Design review: a nanobody against an NAD(P)H oxidoreductase

Target, an NAD(P)H oxidoreductase from Alphaproteobacteria: MRASNRGAMMTPKALILFAHPDEDGSSAGASLLNRIEGEPDIEVRRLYDLYPDFNVDVEVEQAAWEAADVIVLQHPFYWYSSPALLKEYLDVVLEHNWAYGTEGKALAGKSLLTVTTAASREENYRPDGYNKFPVETLLLPFEATANLCSMTYEKPVVVYDADRIELEALTAAGEGYVQTLRHLLARHAGGEGAAQ

Starting nanobody, numbered sequentially along its chain: EVKLVESGGGLVQPGGSLRLSCAASGSISSFDFVGWYRQTPGKQRDLVADINSDGSILYGDSVKGRFTISRDNTKNTVYLQMNSLKPEDTAVYYCYGFVLFTPAYWGQGTQVTVSS

Predicted complex (target, then binder):
């Protein structure tokens, strides 16, 4: 397993952890991933493809986190949270004295971004809506996780009405995904090469 | 359609100061990031400074300690106070506003020239 070298560490990278059980789907999440795959400095890990049996390779995953400056948790919104594998993944990868604790500084200063696709409409996630809470409120455990790991928690991105989203809007969201990752990487690069 | 209009650029001697303003046609509190980039001919735009929605500020390494970014949400205006200016700060300065997953909004730019 190659350790990072100086040249690789000087170029910011993004790691996309895609946790979607339905890999066959033409889901909005898969379409968003298709737009960013192949972009320089972005690594995508499809967790349900890698770990269909929930046996996460902690060392491999920790190395991927260490190599990245921006970590993205991309998942559908299941039962007001994430799919089960993402929870198991975080439980075993974010070890004491690696991610948090007295000696746990591996993630310090990295950005954590959640990209959540919700099947329901945005108005249902309001105090006066069917679900009573904004999705961002229901995702607060990820903010707490980022804080414990000394990460910068980025404002969550929610793609609403994901099963019905129009092609034009989905295409625009994909372009926005690229621009978001480039901007976050630029902030980790101290400003160089960020624009456009 | 949100419009950003910069002002305050000009010619200044090394060691001098300038204050840039960026007026927005809409609410700047709705942006996830708002701030300033600069570009010299033949180079990519570099991030100078920005403010995220929680108020956190980032400065580019070359301007830290000399530049101060601020905003006034009631006037929908972002400011860049530039002190101790150097010839290397000569560039077109662009205001920008950015919502995650959307294209950034850019001003037309204002020229800052630092020369004796």
């Amino acid at each position: 397993m190659r350790a990072s070298n100086r040249g690789a560490m000087m170029t910011p990278k993004a790691l996309i952890l895609f946790a979607h059980p339905d890999e066959d789907g033409s889901s909005a999440g898969a379409s968003l991933l298709n737009r960013i795959e192949g972009e320089p400095d972005i690594e995508v890990r499809r967790l349900y493809d890698l770990y269909p049996d929930f046996n996460v390779d902690v060392e491999v995953e920790q190395a991927a986190w260490e190599a990245a400056d921006v970590i993205v948790l991309q998942h559908p919104f299941y039962w007001y949270s994430s799919p089960a594998l993402l929870k198991e993944y975080l439980d075993v990868v974010l070890e004491h004295n690696w991610a948090y604790g007295t000696e746990g500084k591996a993630l310090a200063g990295k950005s954590l971004l959640t990209v959540t696709t919700a099947a329901s409409r945005e108005e249902n996630y309001r105090p006066d809506g069917y679900n009573k809470f904004p999705v961002e409120t229901l995702l607060l455990p990820f903010e707490a996780t980022a804080n414990l790991c000394s990460m910068t928690y980025e404002k969550p991105v929610v793609v609403y009405d994901a099963d019905r989203i129009e092609l034009e809007a989905l295409t625009a969201a994909g372009e926005g995904y690229v621009q978001t990752l480039r901007h976050l990487l630029a902030r980790h690069a101290g400003g160089e090469g960020a624009a456009q | 359609e949100v419009k950003l209009v910069e002002s305050g650029g000009g010619l200044v001697q090394p060691g001098g100061s300038l204050r840039l303003s960026c007026a927005a046609s809409g609410s700047i509190s709705s942006f996830d990031f708002v701030g300033w980039y600069r570009q010299t001919p033949g180079k990519q735009r570099d991030l100078v400074a920005d403010i995220n929605s929680d108020g956190s500020i980032l400065y580019g390494d070359s301007v830290k300690g000399r530049f101060t970014i601020s905003r006034d949400n009631t006037k929908n205006t972002v400011y860049l106070q530039m002190n101790s200016l150097k010839p290397e700060d000569t560039a077109v300065y662009y205001c920008y506003g950015f919502v995650l997953f959307t294209p950034a909004y850019w001003g037309q730019g204002t020229q800052v020239t630092v020369s004796s």

All structures and effects on binding described here are computed estimates, untested by experiment.

Step 1. The binder takes F33Y and F101W. F33, in CDR1, rests on the target's helical H183, L184 and R187. F101, in CDR3, sits among target V115, V157, A173, G176 and Y177, its backbone hydrogen-bonded to T180. In the model, the pair appears to impair binding severely, and the starting design remains the current lead. No reliable pose emerges. Tryptophan may be too large for the site around F101, but either mutation could be responsible.

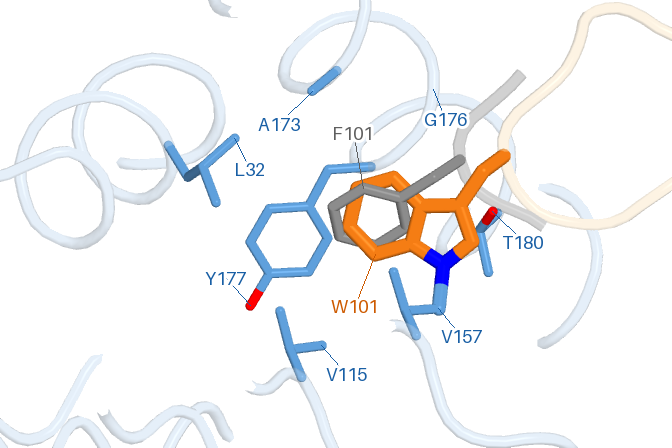
Binder mutation F101W, with the old side chain in gray, the new one in orange, and target residues including V115, V157 and Y177 in blue. Only one of the repeated predictions is pictured each time, with dashes for its possible hydrogen bonds; only those that persist from model to model count as bonds in the text.

Step 2. F33S and F101Y alter the same two rings, one on the target helix and one between that helix and the strands. Per the model, they probably lower affinity sharply, and both are dropped. The variant cannot be placed with confidence. Serine would give up most of the helix contact, while tyrosine may push a hydroxyl into largely nonpolar surroundings.

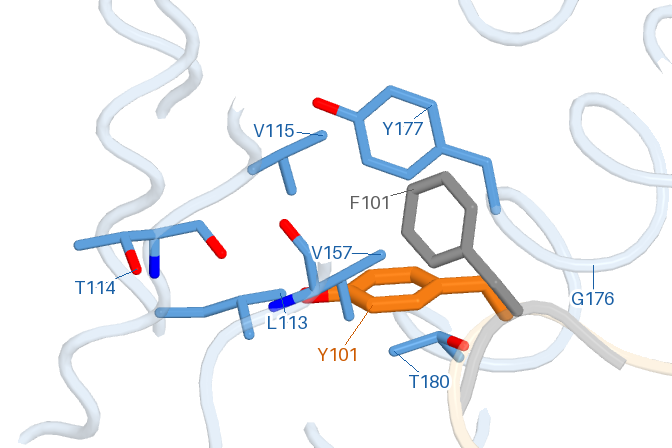
F101Y, laid onto the earlier design's pose, near target V115, V157 and Y177.

Step 3. L58Q replaces a CDR2 leucine lying against target R187, and F98Y extends a CDR3 ring that touches target Q179, T180 and H183. The binder is predicted to underperform the current lead by a wide margin. Its contacts are uncertain, but both mutations add polar groups where nonpolar side chains meet the target, and burying these could be costly.

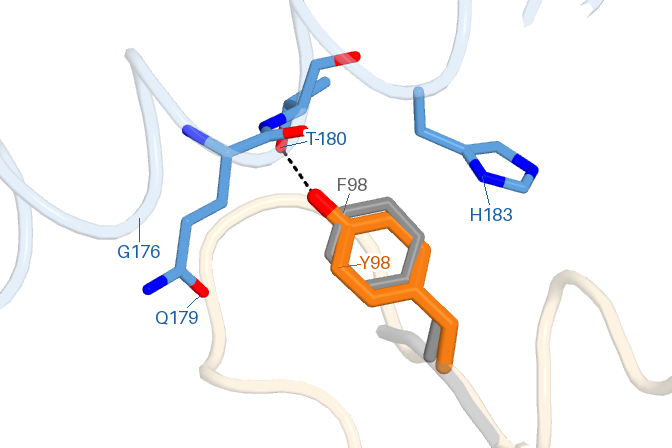
F98Y beside target Q179, T180 and H183.

Step 4. F98I and F101S remove two CDR3 rings, the first over target Q179, T180 and H183, the second in the pocket lined by target V115, V157 and Y177. Checked in silico, this looks like a major downgrade, and the current lead stands. No dependable pose is found. Lost nonpolar contact is a plausible cause, since serine could fill little of the pocket.

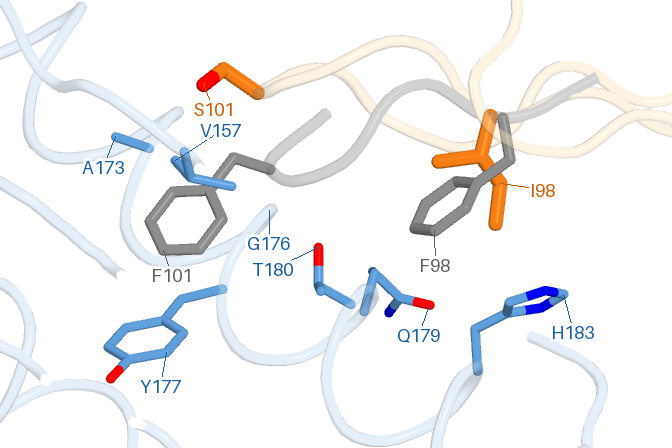
F101S and F98I, laid onto the earlier design's pose, with target V157, Y177, T180 and H183.

Step 5. F33W enlarges the ring on target H183, L184 and R187, while V99T changes a CDR3 residue with no steady target contact. The pair is expected to weaken binding and is not kept. The model settles on no clear arrangement, so crowding by tryptophan and a change in CDR3 shape both remain conjectures.

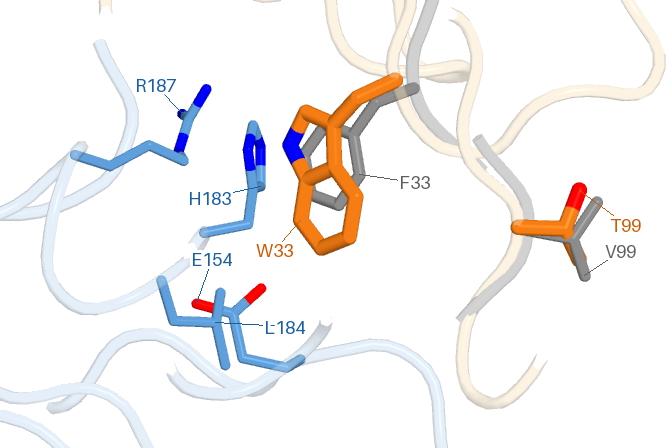
F33W and V99T with target E154, H183, L184 and R187.

Step 6. L100V shortens the CDR3 leucine that covers target K155, V157 and T180, and F101S takes the neighboring ring out of its pocket. As modeled, binding appears badly impaired, so neither carries forward. There is no trustworthy pose, but shrinking adjacent hydrophobic residues probably leaves the loop little surface to bury.

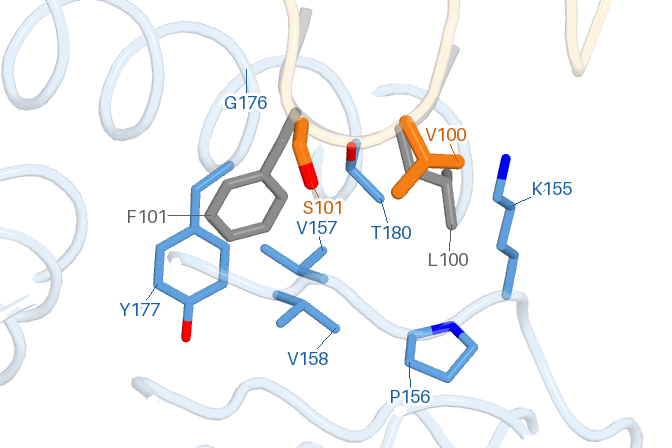
F101S and L100V near target K155, V157, Y177 and T180.

Step 7. L58F puts a ring in place of the leucine on target R187, and T102S trims a CDR3 residue that only grazes target G176 and Q179. Per the model, the pair probably boosts affinity greatly, and this variant becomes the current lead. F58 keeps the R187 contact and reaches G190 and G191 in the target loop beyond the helix. The binder's framework residues Y37 and L47 also gain contact with target H183. S102 stays as peripheral as the threonine, so the broader reach of F58 is the likelier explanation, although it is not tested alone.

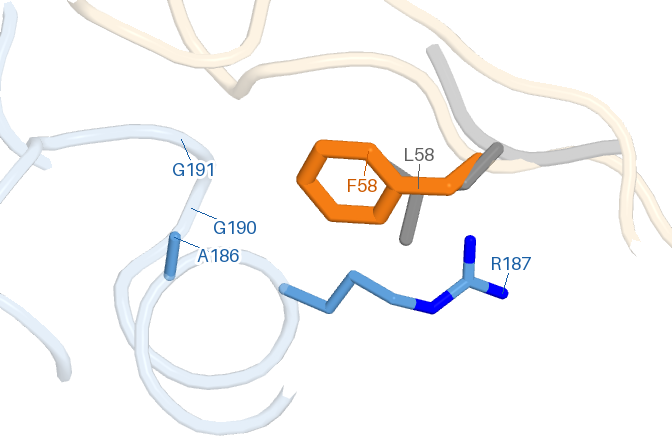
L58F beside target A186, R187, G190 and G191.

Step 8. D50F removes a CDR2 carboxylate that hydrogen-bonds to target H183 and forms a salt bridge with R187, while F101L makes the pocket residue aliphatic. The binder is predicted to fall far short of the current lead, and its pose shifts. F50 touches target H183 and A186 with neither polar bond, and L101 stays in the pocket but loses target A173 and G176. Binder Y37 and D46 also lose their hydrogen bonds to the target. New contacts, from binder F58 to target A186 and binder P103 to target A172, apparently cannot compensate.

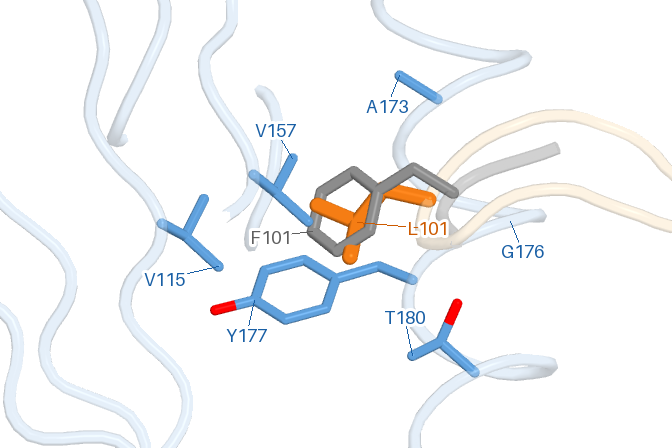
F101L among target V115, V157, Y177 and T180.

Step 9. Y96V removes a CDR3 ring that lies against target H183 and hydrogen-bonds to it, and A104G trims a residue that brushes target Q179. In silico this looks like a wash, and the current lead is retained. Neither new residue holds a target contact, and binder F98 loses target T180. Y96 therefore seems dispensable, perhaps because other binder residues already surround H183.

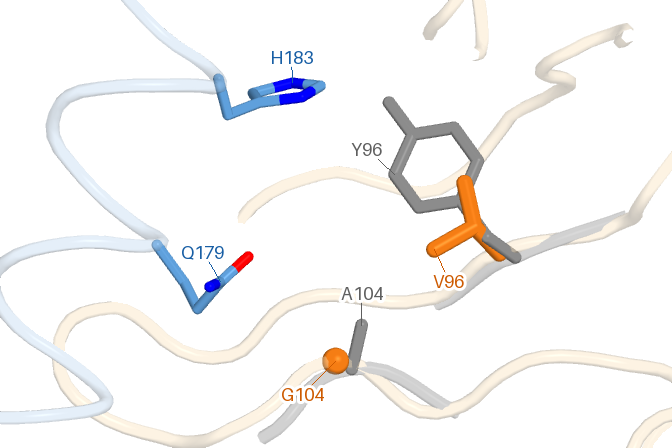
Y96V and A104G with target Q179 and H183.

Step 10. D50Q neutralizes the partner of target H183 and R187, and F101S removes the ring beside target V115, V157 and Y177. Together they are expected to weaken binding greatly and are discarded. The binding geometry is unresolved. Glutamine cannot form the salt bridge and serine would leave the pocket mostly empty, so either may contribute.

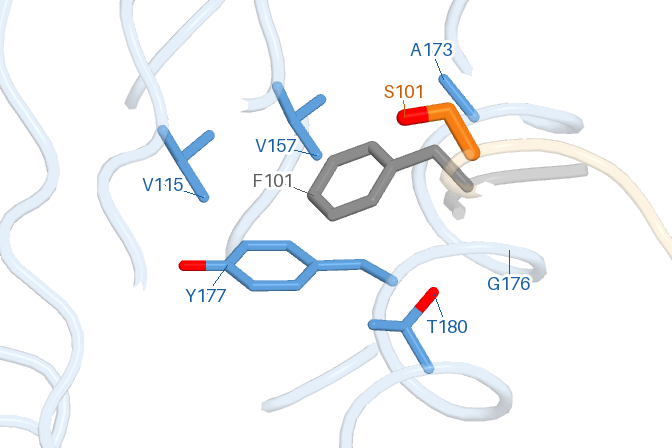
F101S, laid onto the earlier design's pose, near target V115, V157 and Y177.

Step 11. F33Y adds a hydroxyl to the ring on target H183, L184 and R187, and Y96N replaces the tyrosine bonded to H183. The modeled pair appears to enhance binding, and both mutations join L58F and T102S in the current lead. Y33 keeps its helix contacts and adds a hydrogen bond to target E154, while N96 has no steady partner on the target. Binder D50 now also rests against H183, and the binder's A104 backbone bonds to target Q179, though F98 loses target T180. The E154 bond is a plausible source of the gain, and the result casts suspicion on F101W in step 1, but neither inference is tested directly.

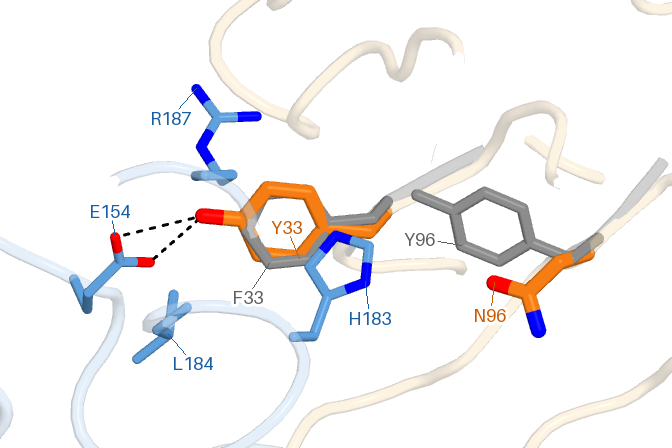
F33Y and Y96N with target E154, H183, L184 and R187.

Step 12. Y33F removes the hydroxyl bonded to target E154, and F58Y adds one to the ring on target R187, G190 and G191. Per the model, affinity probably falls, so the current lead is unchanged. F33 keeps the helix contacts without the E154 bond. Y58 hydrogen-bonds to the backbone of both glycines, but binder L47 loses its packing against target G191, as does binder D50 against target H183. The new bonds seemingly do not repay these losses.

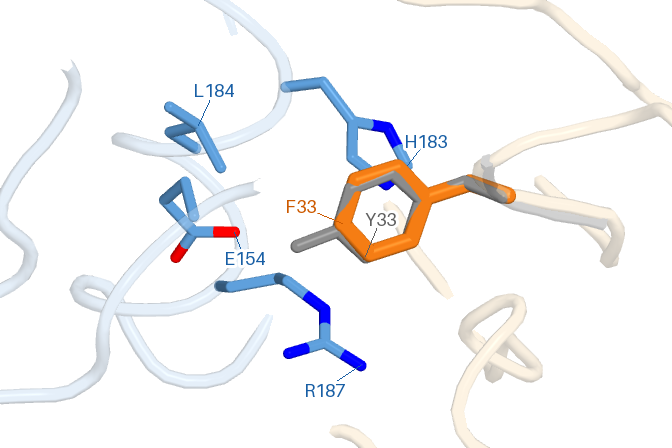
Y33F beside target E154, H183, L184 and R187.

Step 13. Y33F again removes the partner of target E154, now with F58L in place of the ring on target R187, G190 and G191. The binder is predicted to trail the current lead badly and has no well-defined pose. It differs from the step 12 variant only at position 58, so the larger drop suggests that an aromatic ring serves better there than leucine.

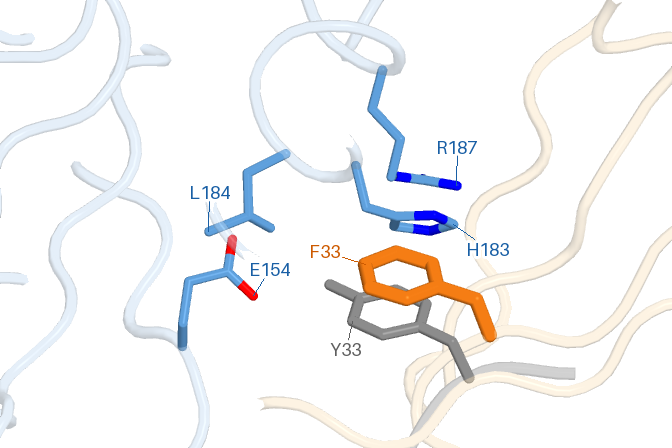
Y33F with target residues E154, H183, L184 and R187.

Step 14. D50I makes the partner of target H183 and R187 nonpolar, and F101M puts a flexible chain in place of the ring against target V115, V157 and Y177. Computationally this looks like a steep downgrade, and neither is kept. The contacts cannot be assigned. Isoleucine cannot supply the aspartate's polar bonds, and methionine may match the pocket less well than a flat ring.

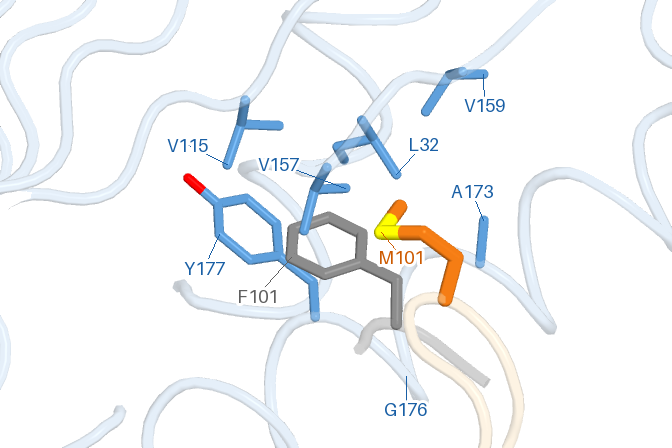
F101M among target V115, V157, G176 and Y177.

Step 15. Y33W enlarges the residue that links target E154 with H183, L184 and R187, while N52D charges a CDR2 residue at the edge of E154. The pair is expected to weaken binding substantially and is set aside. W33 retains H183 and L184 but loses R187 and the E154 bond. D52 makes no steady contact, and binder S102 loses its backbone bond to target Q179. Tryptophan probably cannot reproduce the tyrosine's geometry, and the aspartate may be repelled by E154.

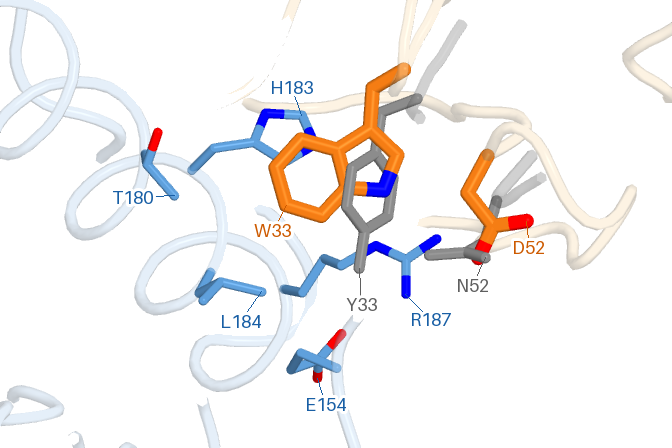
Y33W and N52D near target E154, H183, L184 and R187.

Step 16. F58D and L100E put acids in place of the ring on target R187, G190 and G191 and the leucine on target K155, V157 and T180. In the model, they appear to impair binding heavily, and the current lead holds. No credible pose results. Although R187 and K155 are positively charged, the binder may depend on covering their nonpolar stems, a job that suits carboxylates poorly.

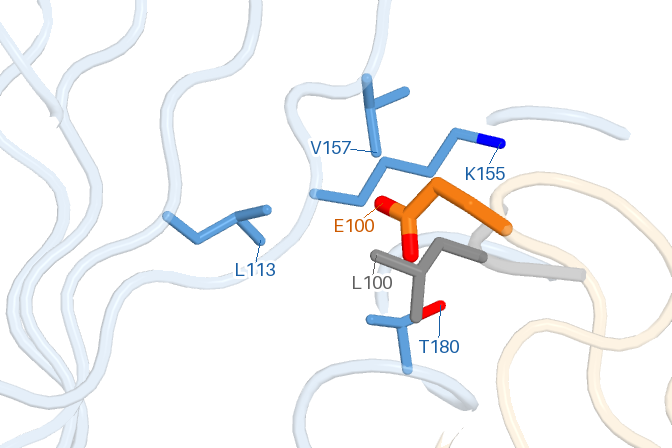
L100E, laid onto the earlier design's pose, with target L113, K155, V157 and T180.

Step 17. F98W enlarges the ring on target H183, and L100N makes the residue over target K155, V157 and T180 polar. Per the model, affinity probably drops steeply, and both are rejected. W98 touches target Q179 and T180 as well as H183, while N100 loses K155. Binder D32 and F101 gain contacts, but Y33 loses target L184, and Y37 and L47 no longer lie against H183. The larger ring may unsettle the fit along the helix, or asparagine may be costly to bury beside V157.

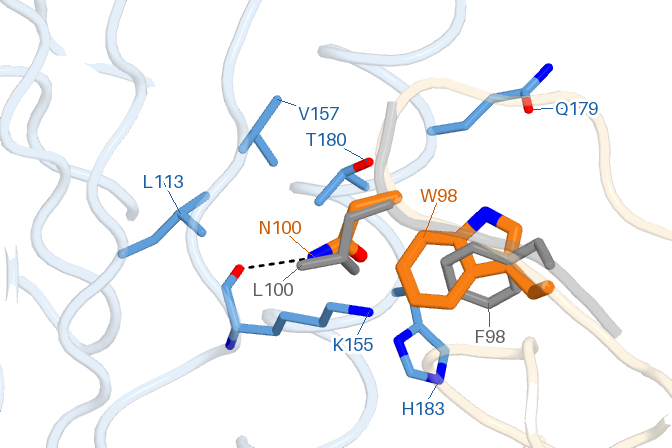
L100N and F98W with target K155, V157, Q179, T180 and H183.

Step 18. Y33V removes the ring that engages target E154 and the helix, and L100E places a charge where leucine meets target K155, V157 and T180. The binder is predicted to perform far below the current lead, and its placement is uncertain. Valine is probably too short to replace tyrosine, and glutamate may again be unsuited to a nonpolar patch.

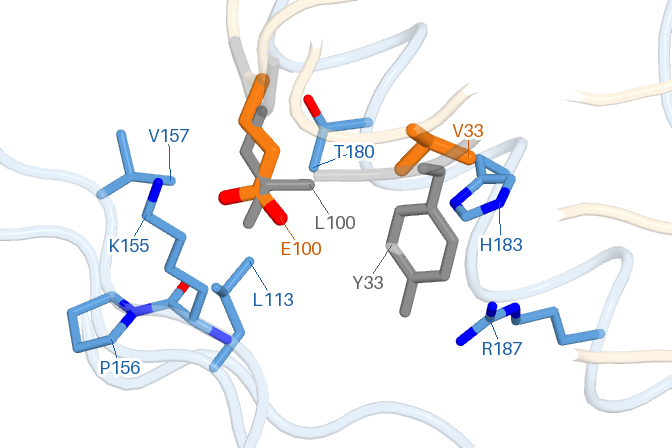
L100E and Y33V with target K155, V157, H183 and R187.

The best design overall comes from step 11. It carries F33Y, L58F, Y96N and T102S, has a confidently modeled interface, and is predicted to bind far better than the starting nanobody.

Final sequence: EVKLVESGGGLVQPGGSLRLSCAASGSISSFDYVGWYRQTPGKQRDLVADINSDGSIFYGDSVKGRFTISRDNTKNTVYLQMNSLKPEDTAVYYCNGFVLFSPAYWGQGTQVTVSS

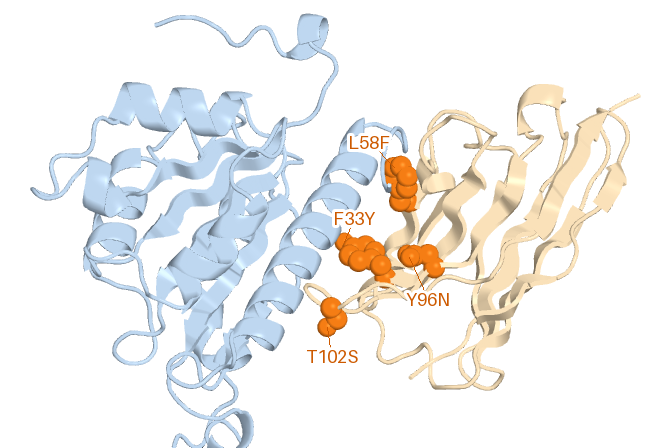
The whole final complex, with the target in pale blue, the binder in pale orange, and side chains that differ from the start as orange spheres.

The predictions favor a binder that covers the target helix around H183 and R187 and reaches the nonpolar pocket beside it. In CDR3, that means phenylalanine at 101 against target V115, V157 and Y177, leucine at 100 over target K155 and V157, and phenylalanine at 98 on H183. Along the helix, they favor aspartate at binder position 50 to pair with H183 and R187, tyrosine at 33 to add a bond to target E154, and phenylalanine at 58 to reach target G190 and G191.

Further modeled support comes from a salt bridge between binder D32 and target K155, and from framework residues, including Y37, D46, L47 and D61, along the target's helix and terminal loop. None of these is varied here. Binder position 96 appears not to need its ring, and position 102 accepts serine.

The predictions argue against shrinking or polarizing the hydrophobic pair at 100 and 101, removing the charge at 50, giving up the ring at 58, or placing tryptophan at 33, 98 or 101. Acids placed near the target's basic residues at the expense of nonpolar contact also fare poorly. Because every step combines two mutations, these preferences for individual positions remain largely inferences.